Target: methylated-DNA--protein-cysteine methyltransferase from Clostridia

Target sequence: MPNKALFLTFYPSPIGRLTVVTTGEKLCRLAFPGEEHEGIMSDLKRKLPGTTINVDEGGSTCREIINQLDEYFSGSRFSFTIPMELYGTPFQLTVWSALREIPYGTTLSYGDIAEKIGRPKAARAVGQAVGRNPLGIIIPCHRVIGKNGQLIGFGGGLKIKEWLLNFEAKHVKTRQTSTGK

Starting minibinder sequence: MTEQERLKLAKKRIFKKIEAVVREHLEPKSPEALRLYRLMLQAIANNSIEALRQILRDSRQLWRDVRAAARAQ

The two are predicted to dock like this:
Amino acid sequence: MPNKALFLTFYPSPIGRLTVVTTGEKLCRLAFPGEEHEGIMSDLKRKLPGTTINVDEGGSTCREIINQLDEYFSGSRFSFTIPMELYGTPFQLTVWSALREIPYGTTLSYGDIAEKIGRPKAARAVGQAVGRNPLGIIIPCHRVIGKNGQLIGFGGGLKIKEWLLNFEAKHVKTRQTSTGK
Amino acid sequence: MTEQERLKLAKKRIFKKIEAVVREHLEPKSPEALRLYRLMLQAIANNSIEALRQILRDSRQLWRDVRAAARAQ
């Protein structure tokens, strides 16, 4: 049987080197600089057994996500339209779907997400699902914060989470004052 | 230790070295960081201990060259 191919490249960004993995058509993984390479590979192989990982140094198989990340980090993109291939439990998928609805430049608490998915007592389990988000930035786990505004649990580290929140707060205001036409 | 385990450890050494250098000393989009990232991608693509040892040597040499250029300015 031919093995499925995954394509891996790095995206250099203001927050450091991101790891981007696609099927050539769909985004499978977007990892922050703090995530260990072997952990990323182990997770992909567990979820997609029998696949090969092909290095794409030029990023040609990842061109659309690279373009959208360029726009995001320039402050001109506020949502993503990348096709995704997500693997997770039904609960995880429900949480990640709810995260995608958090508007750019805003935040919700873990409890807010729990209420939104109809599981108001599940804030701790929501936190665990948020922490297992396979697509950093694209699924905006950085927009979920503690009830008192504290930054809790983040795969790329709290410095990156703070950076992303500040970045979005700055550029949402710039969008509001733009003559955008 | 198996050959696969040796390969994984060799790649881990390369990654740790390059990630630390870029995080602590370089702009993420600098030409120097991009060259080091390319070496990381080459390491991912390689399944030869000798190739991985060469990549580690290349990353160390590149970092030495970057430091030497910075001192000359």

The structures and binding effects described here, however plausible, were computed and not measured.

## Mutant 1

E32->Q + N46->K changed two binder residues, in helix 2 and a loop, that had no lasting contact with the target. Predicted binding was stronger, and this mutant became the template, the design on which further edits were made. Neither new residue engaged the target. Elsewhere, binder Q42 gained a hydrogen bond to target E57, binder F15 and E19 settled against target F10 and R17, and binder A45 left target V55. Any benefit was probably indirect.

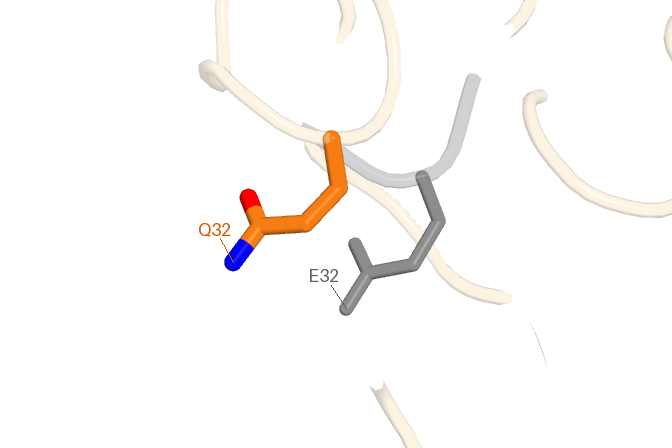
E32->Q, with no target residue near enough to draw; close-ups show old side chains in gray, new ones in orange and target residues in blue. The close-ups each come from a single predicted structure, whose polar contacts are dashed; the text counts only contacts that most of the models share.

## Mutant 2

E19->D shortened a helix 1 residue that lay against target R17 and formed a salt bridge with it. Predicted affinity rose, and the edit joined the template. Aspartate kept the bridge without the packing, while binder K29 picked up target Y11. These contacts did not clearly explain the gain.

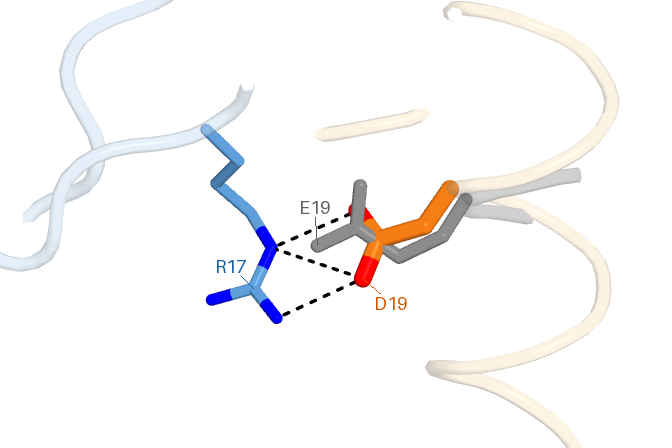
E19->D beside target R17.

## Mutant 3

A68->E added a charge at a helix 3 position outside the interface. Predicted binding was essentially unchanged, and the template was kept. The glutamate found no partner on the target either.

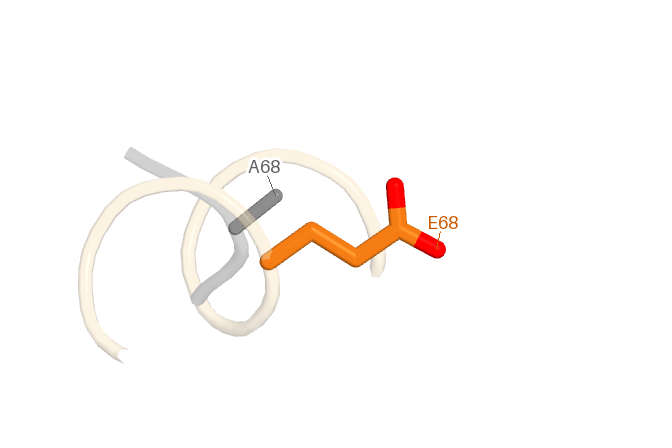
A68->E, with no target residue in drawing range.

## Mutant 4

K8->R + L34->A + Q42->Y + I44->V spanned helices 1 and 2. Binder K8 had rested on target E38, L34 had grazed target P12, Q42 had hydrogen-bonded to target E57, and I44 had sat against target F10, H37 and V55. The set was predicted to destabilize the complex and was dropped. Binder V44 no longer reached target F10, Y42 lost the hydrogen bond, and A34 fell out of contact. These losses apparently outweighed new salt bridges from binder R8 and K11 to target E36 and E38.

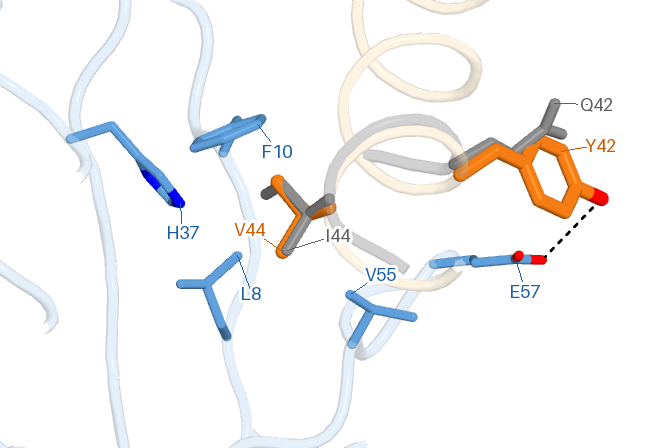
I44->V + Q42->Y near target F10, H37, V55 and E57.

## Mutant 5

P28->E + Q42->Y replaced a loop proline lying against target P12 and S13, along with the glutamine bonded to target E57. Predicted affinity fell sharply, so neither edit was kept. The binder shifted on the target, with E28 out of contact and Y42 against target V55. Losing the rigid proline may have loosened the loop, though the lost hydrogen bond could also have mattered.

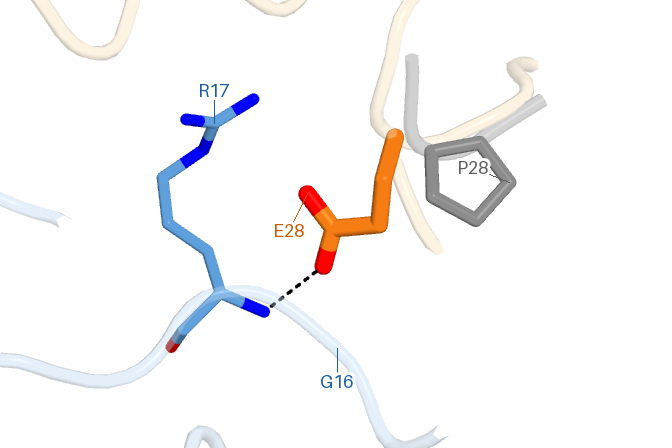
P28->E near target G16 and R17, with the old binder overlaid on the new pose.

## Mutant 6

R38->M + M40->A + L41->R + I44->L rewrote much of helix 2's binding face. Binder R38 had touched target E57, M40 target F10 and R17, L41 target T9, F10, V55 and E57, and I44 target F10, H37 and V55. Predicted binding was far weaker, and the template stood. The mutant could not be placed reliably on the target. Trimming M40 and putting a charge at position 41 plausibly spoiled the hydrophobic fit around target F10.

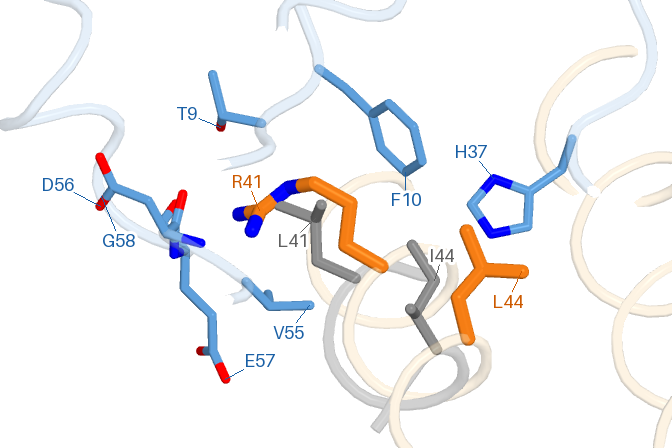
L41->R + I44->L overlaid on the template's pose, near target T9, F10, H37, V55 and E57.

## Mutant 7

R38->Y + L41->M altered two helix 2 neighbors of target E57, of which L41 also covered target T9, F10 and V55. The pair was expected to hurt and was set aside. Binder M41 kept the leucine's partners and Y38 hydrogen-bonded to target E57, but binder Q42 lost its hold on that glutamate and F15 left target F10. The new bond may merely have replaced the old one, and flexible methionine may have fitted less snugly.

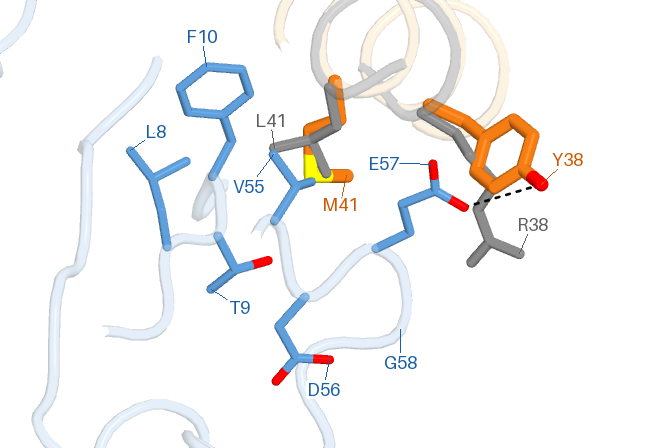
R38->Y + L41->M near target T9, F10, V55 and E57.

## Mutant 8

Q61->E swapped an amide for an acid at a helix 3 site that did not engage the target. Predicted affinity held about level, and the edit was not adopted. Binder E61 also stayed out of contact, which probably explained the indifference.

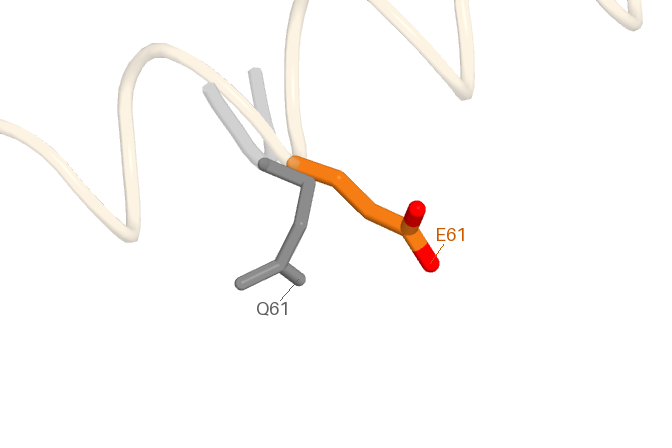
Q61->E, with no target residue close enough to show.

## Mutant 9

R38->E + L41->F changed the helix 2 arginine beside target E57 and the leucine over target T9, F10, V55 and E57. The edits were predicted to destabilize the complex severely and were discarded. No dependable binding arrangement emerged. Repulsion from target E57 and crowding by the aromatic ring were both possible causes.

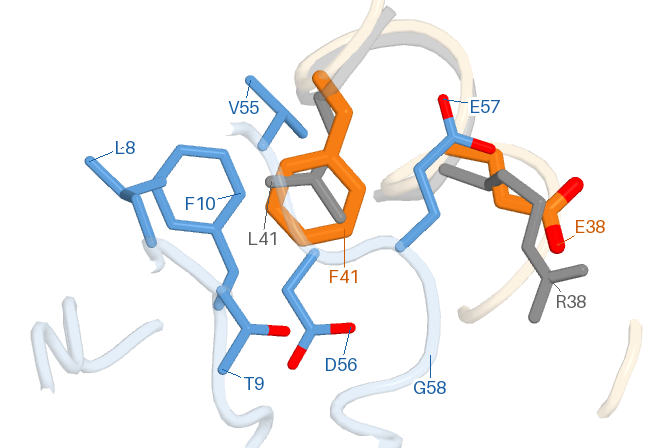
R38->E + L41->F near target T9, F10, V55 and E57.

## Mutant 10

K11->L + D19->E + R23->F + I49->P changed helix 1 and, at position 49, helix 3. Of the old residues, only D19 had a persistent contact, its salt bridge to target R17. The combination was predicted to stabilize the complex and became the template.

Binder F23 now lay on target I15 and G16, and E19 both bridged and leaned against target R17. Binder Y37 and A45 gained target F10 and V55, while binder K8 and F15 lost their contacts. An aromatic ring covering the target loop was a plausible source of the gain, but no edit was isolated here.

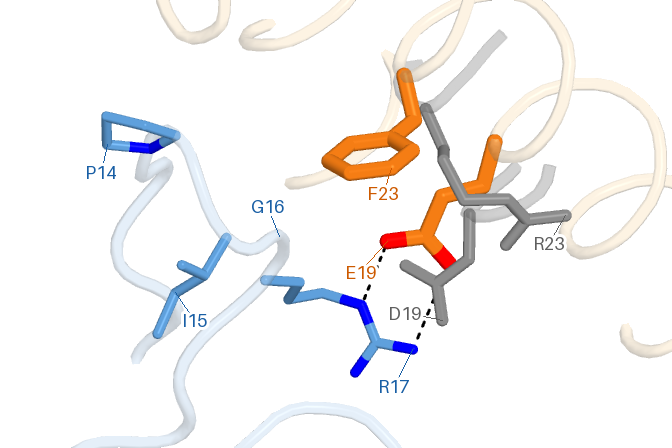
D19->E + R23->F near target P14, I15, G16 and R17.

## Mutant 11

In K8->R + V22->I + F23->I + L34->R, the main contact at stake was binder F23 on target I15 and G16. Binder L34 had only brushed target P12, and K8 and V22 had no regular partner. Predicted binding was weaker, leaving the template in place. None of the new residues held a contact, suggesting that isoleucine could not reach the loop as the ring had, although the other edits may have contributed.

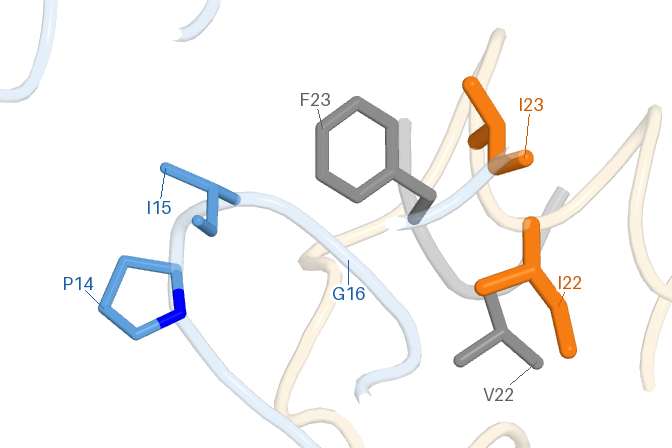
V22->I + F23->I near target P14, I15 and G16.

## Mutant 12

K29->A + I44->R replaced a loop lysine that touched target P12 and formed a salt bridge with target D70, plus the helix 2 isoleucine against target F10, H37 and V55. The pair was expected to hurt badly and was not kept. The binder's position became uncertain. Alanine could not form the bridge, and a long, charged arginine probably suited the largely nonpolar patch poorly.

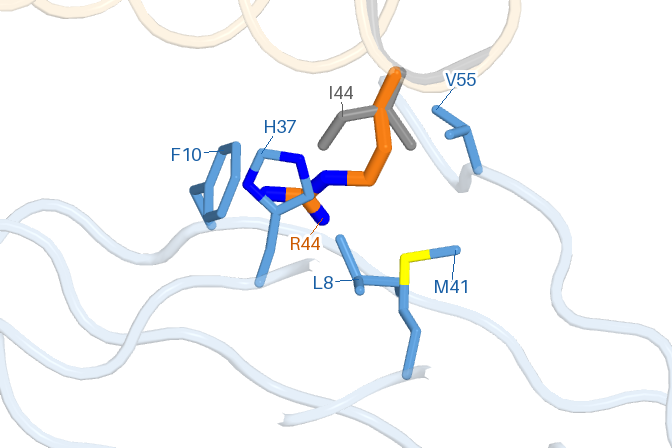
I44->R overlaid on the template's pose, near target L8, F10, H37, M41 and V55.

## Mutant 13

K29->W + L41->M + Q42->A + A45->E changed the same lysine and part of helix 2. Binder L41 had covered target T9, F10, V55 and E57, Q42 had skimmed target E57, and A45 had met target V55. Predicted affinity fell steeply, and the mutant was dropped. Binder W29 kept target P12 but lost the bridge to target D70, M41 lost target T9, and A42 made no contact. Binder E45 put a charge against nonpolar target V55, which may have compounded those losses.

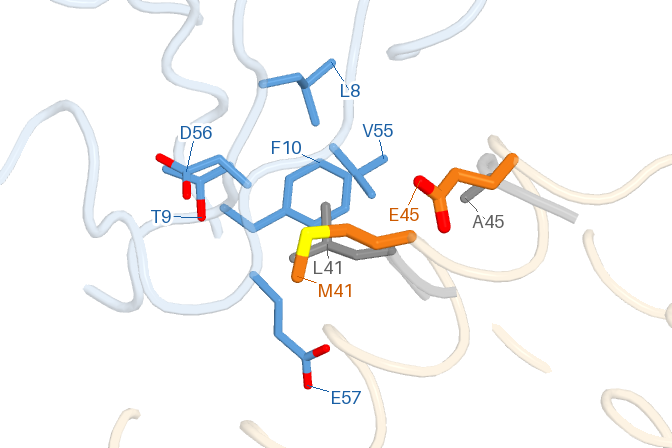
L41->M + A45->E near target T9, F10, V55 and E57.

## Mutant 14

K29->M + R38->N + I44->K + A45->N replaced the lysine bridging to target D70, an arginine in slight contact with target E57, and two nonpolar residues on target V55. Predicted binding was much weaker, and the template was retained. No trustworthy placement was found, so new contacts could not be read. Losing the bridge and making the hydrophobic face polar were the likely problems.

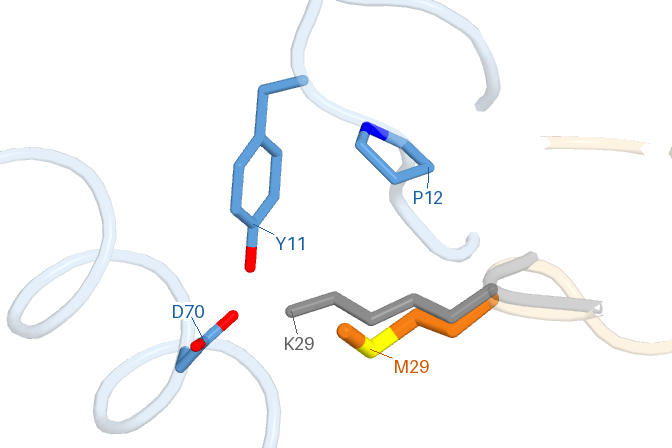
K29->M overlaid on the template's pose, near target Y11, P12 and D70.

## Mutant 15

M40->V + I44->Q changed two helix 2 residues that shared target F10. Binder M40 had also reached target R17, and I44 target H37 and V55. The edits were predicted to destabilize the complex greatly and were not carried forward. Binder V40 kept only target F10, while Q44 hydrogen-bonded to target H37 but lost target F10 and V55. The polar bond apparently did not repay the lost packing.

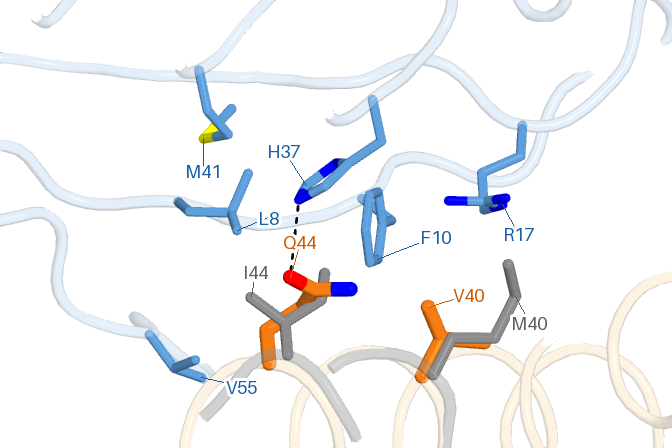
M40->V + I44->Q near target F10, R17, H37 and V55.

## Final design

Mutant 10 was the best overall, with predicted binding far stronger than the starting design's. It carried K11->L + R23->F + E32->Q + N46->K + I49->P, position 19 having returned to glutamate.

Final sequence: MTEQERLKLALKRIFKKIEAVVFEHLEPKSPQALRLYRLMLQAIAKNSPEALRQILRDSRQLWRDVRAAARAQ

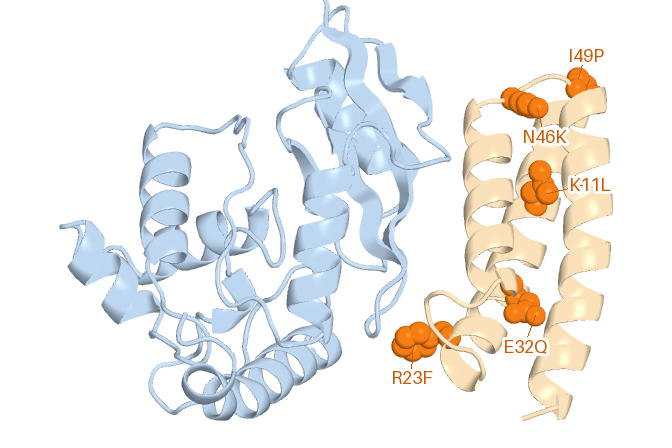
The final complex, with the target in pale blue, the binder in pale orange and side chains that differ from the start as orange spheres.

## What the target wants from a binder

The predictions favored a hydrophobic helix 2 face, made of binder Y37, M40, L41, I44 and A45, over the target strands bearing F10 and V55. Every mutant that replaced binder L41 or I44 fared worse, even with similar side chains, though always alongside other edits.

Around that core, the favored design had an aromatic F23 on target I15 and G16, and P28 on target P12 and S13. Its salt bridges joined an acid at binder position 19 to target R17, binder K29 to target D70, and binder K12 to target E38.

The predictions argued against charged or polar residues at binder positions 41, 44 and 45, shorter side chains at 40, and the loss of P28 or K29, all judged from combined edits. Adding acids to helix 3 away from the interface made little predicted difference.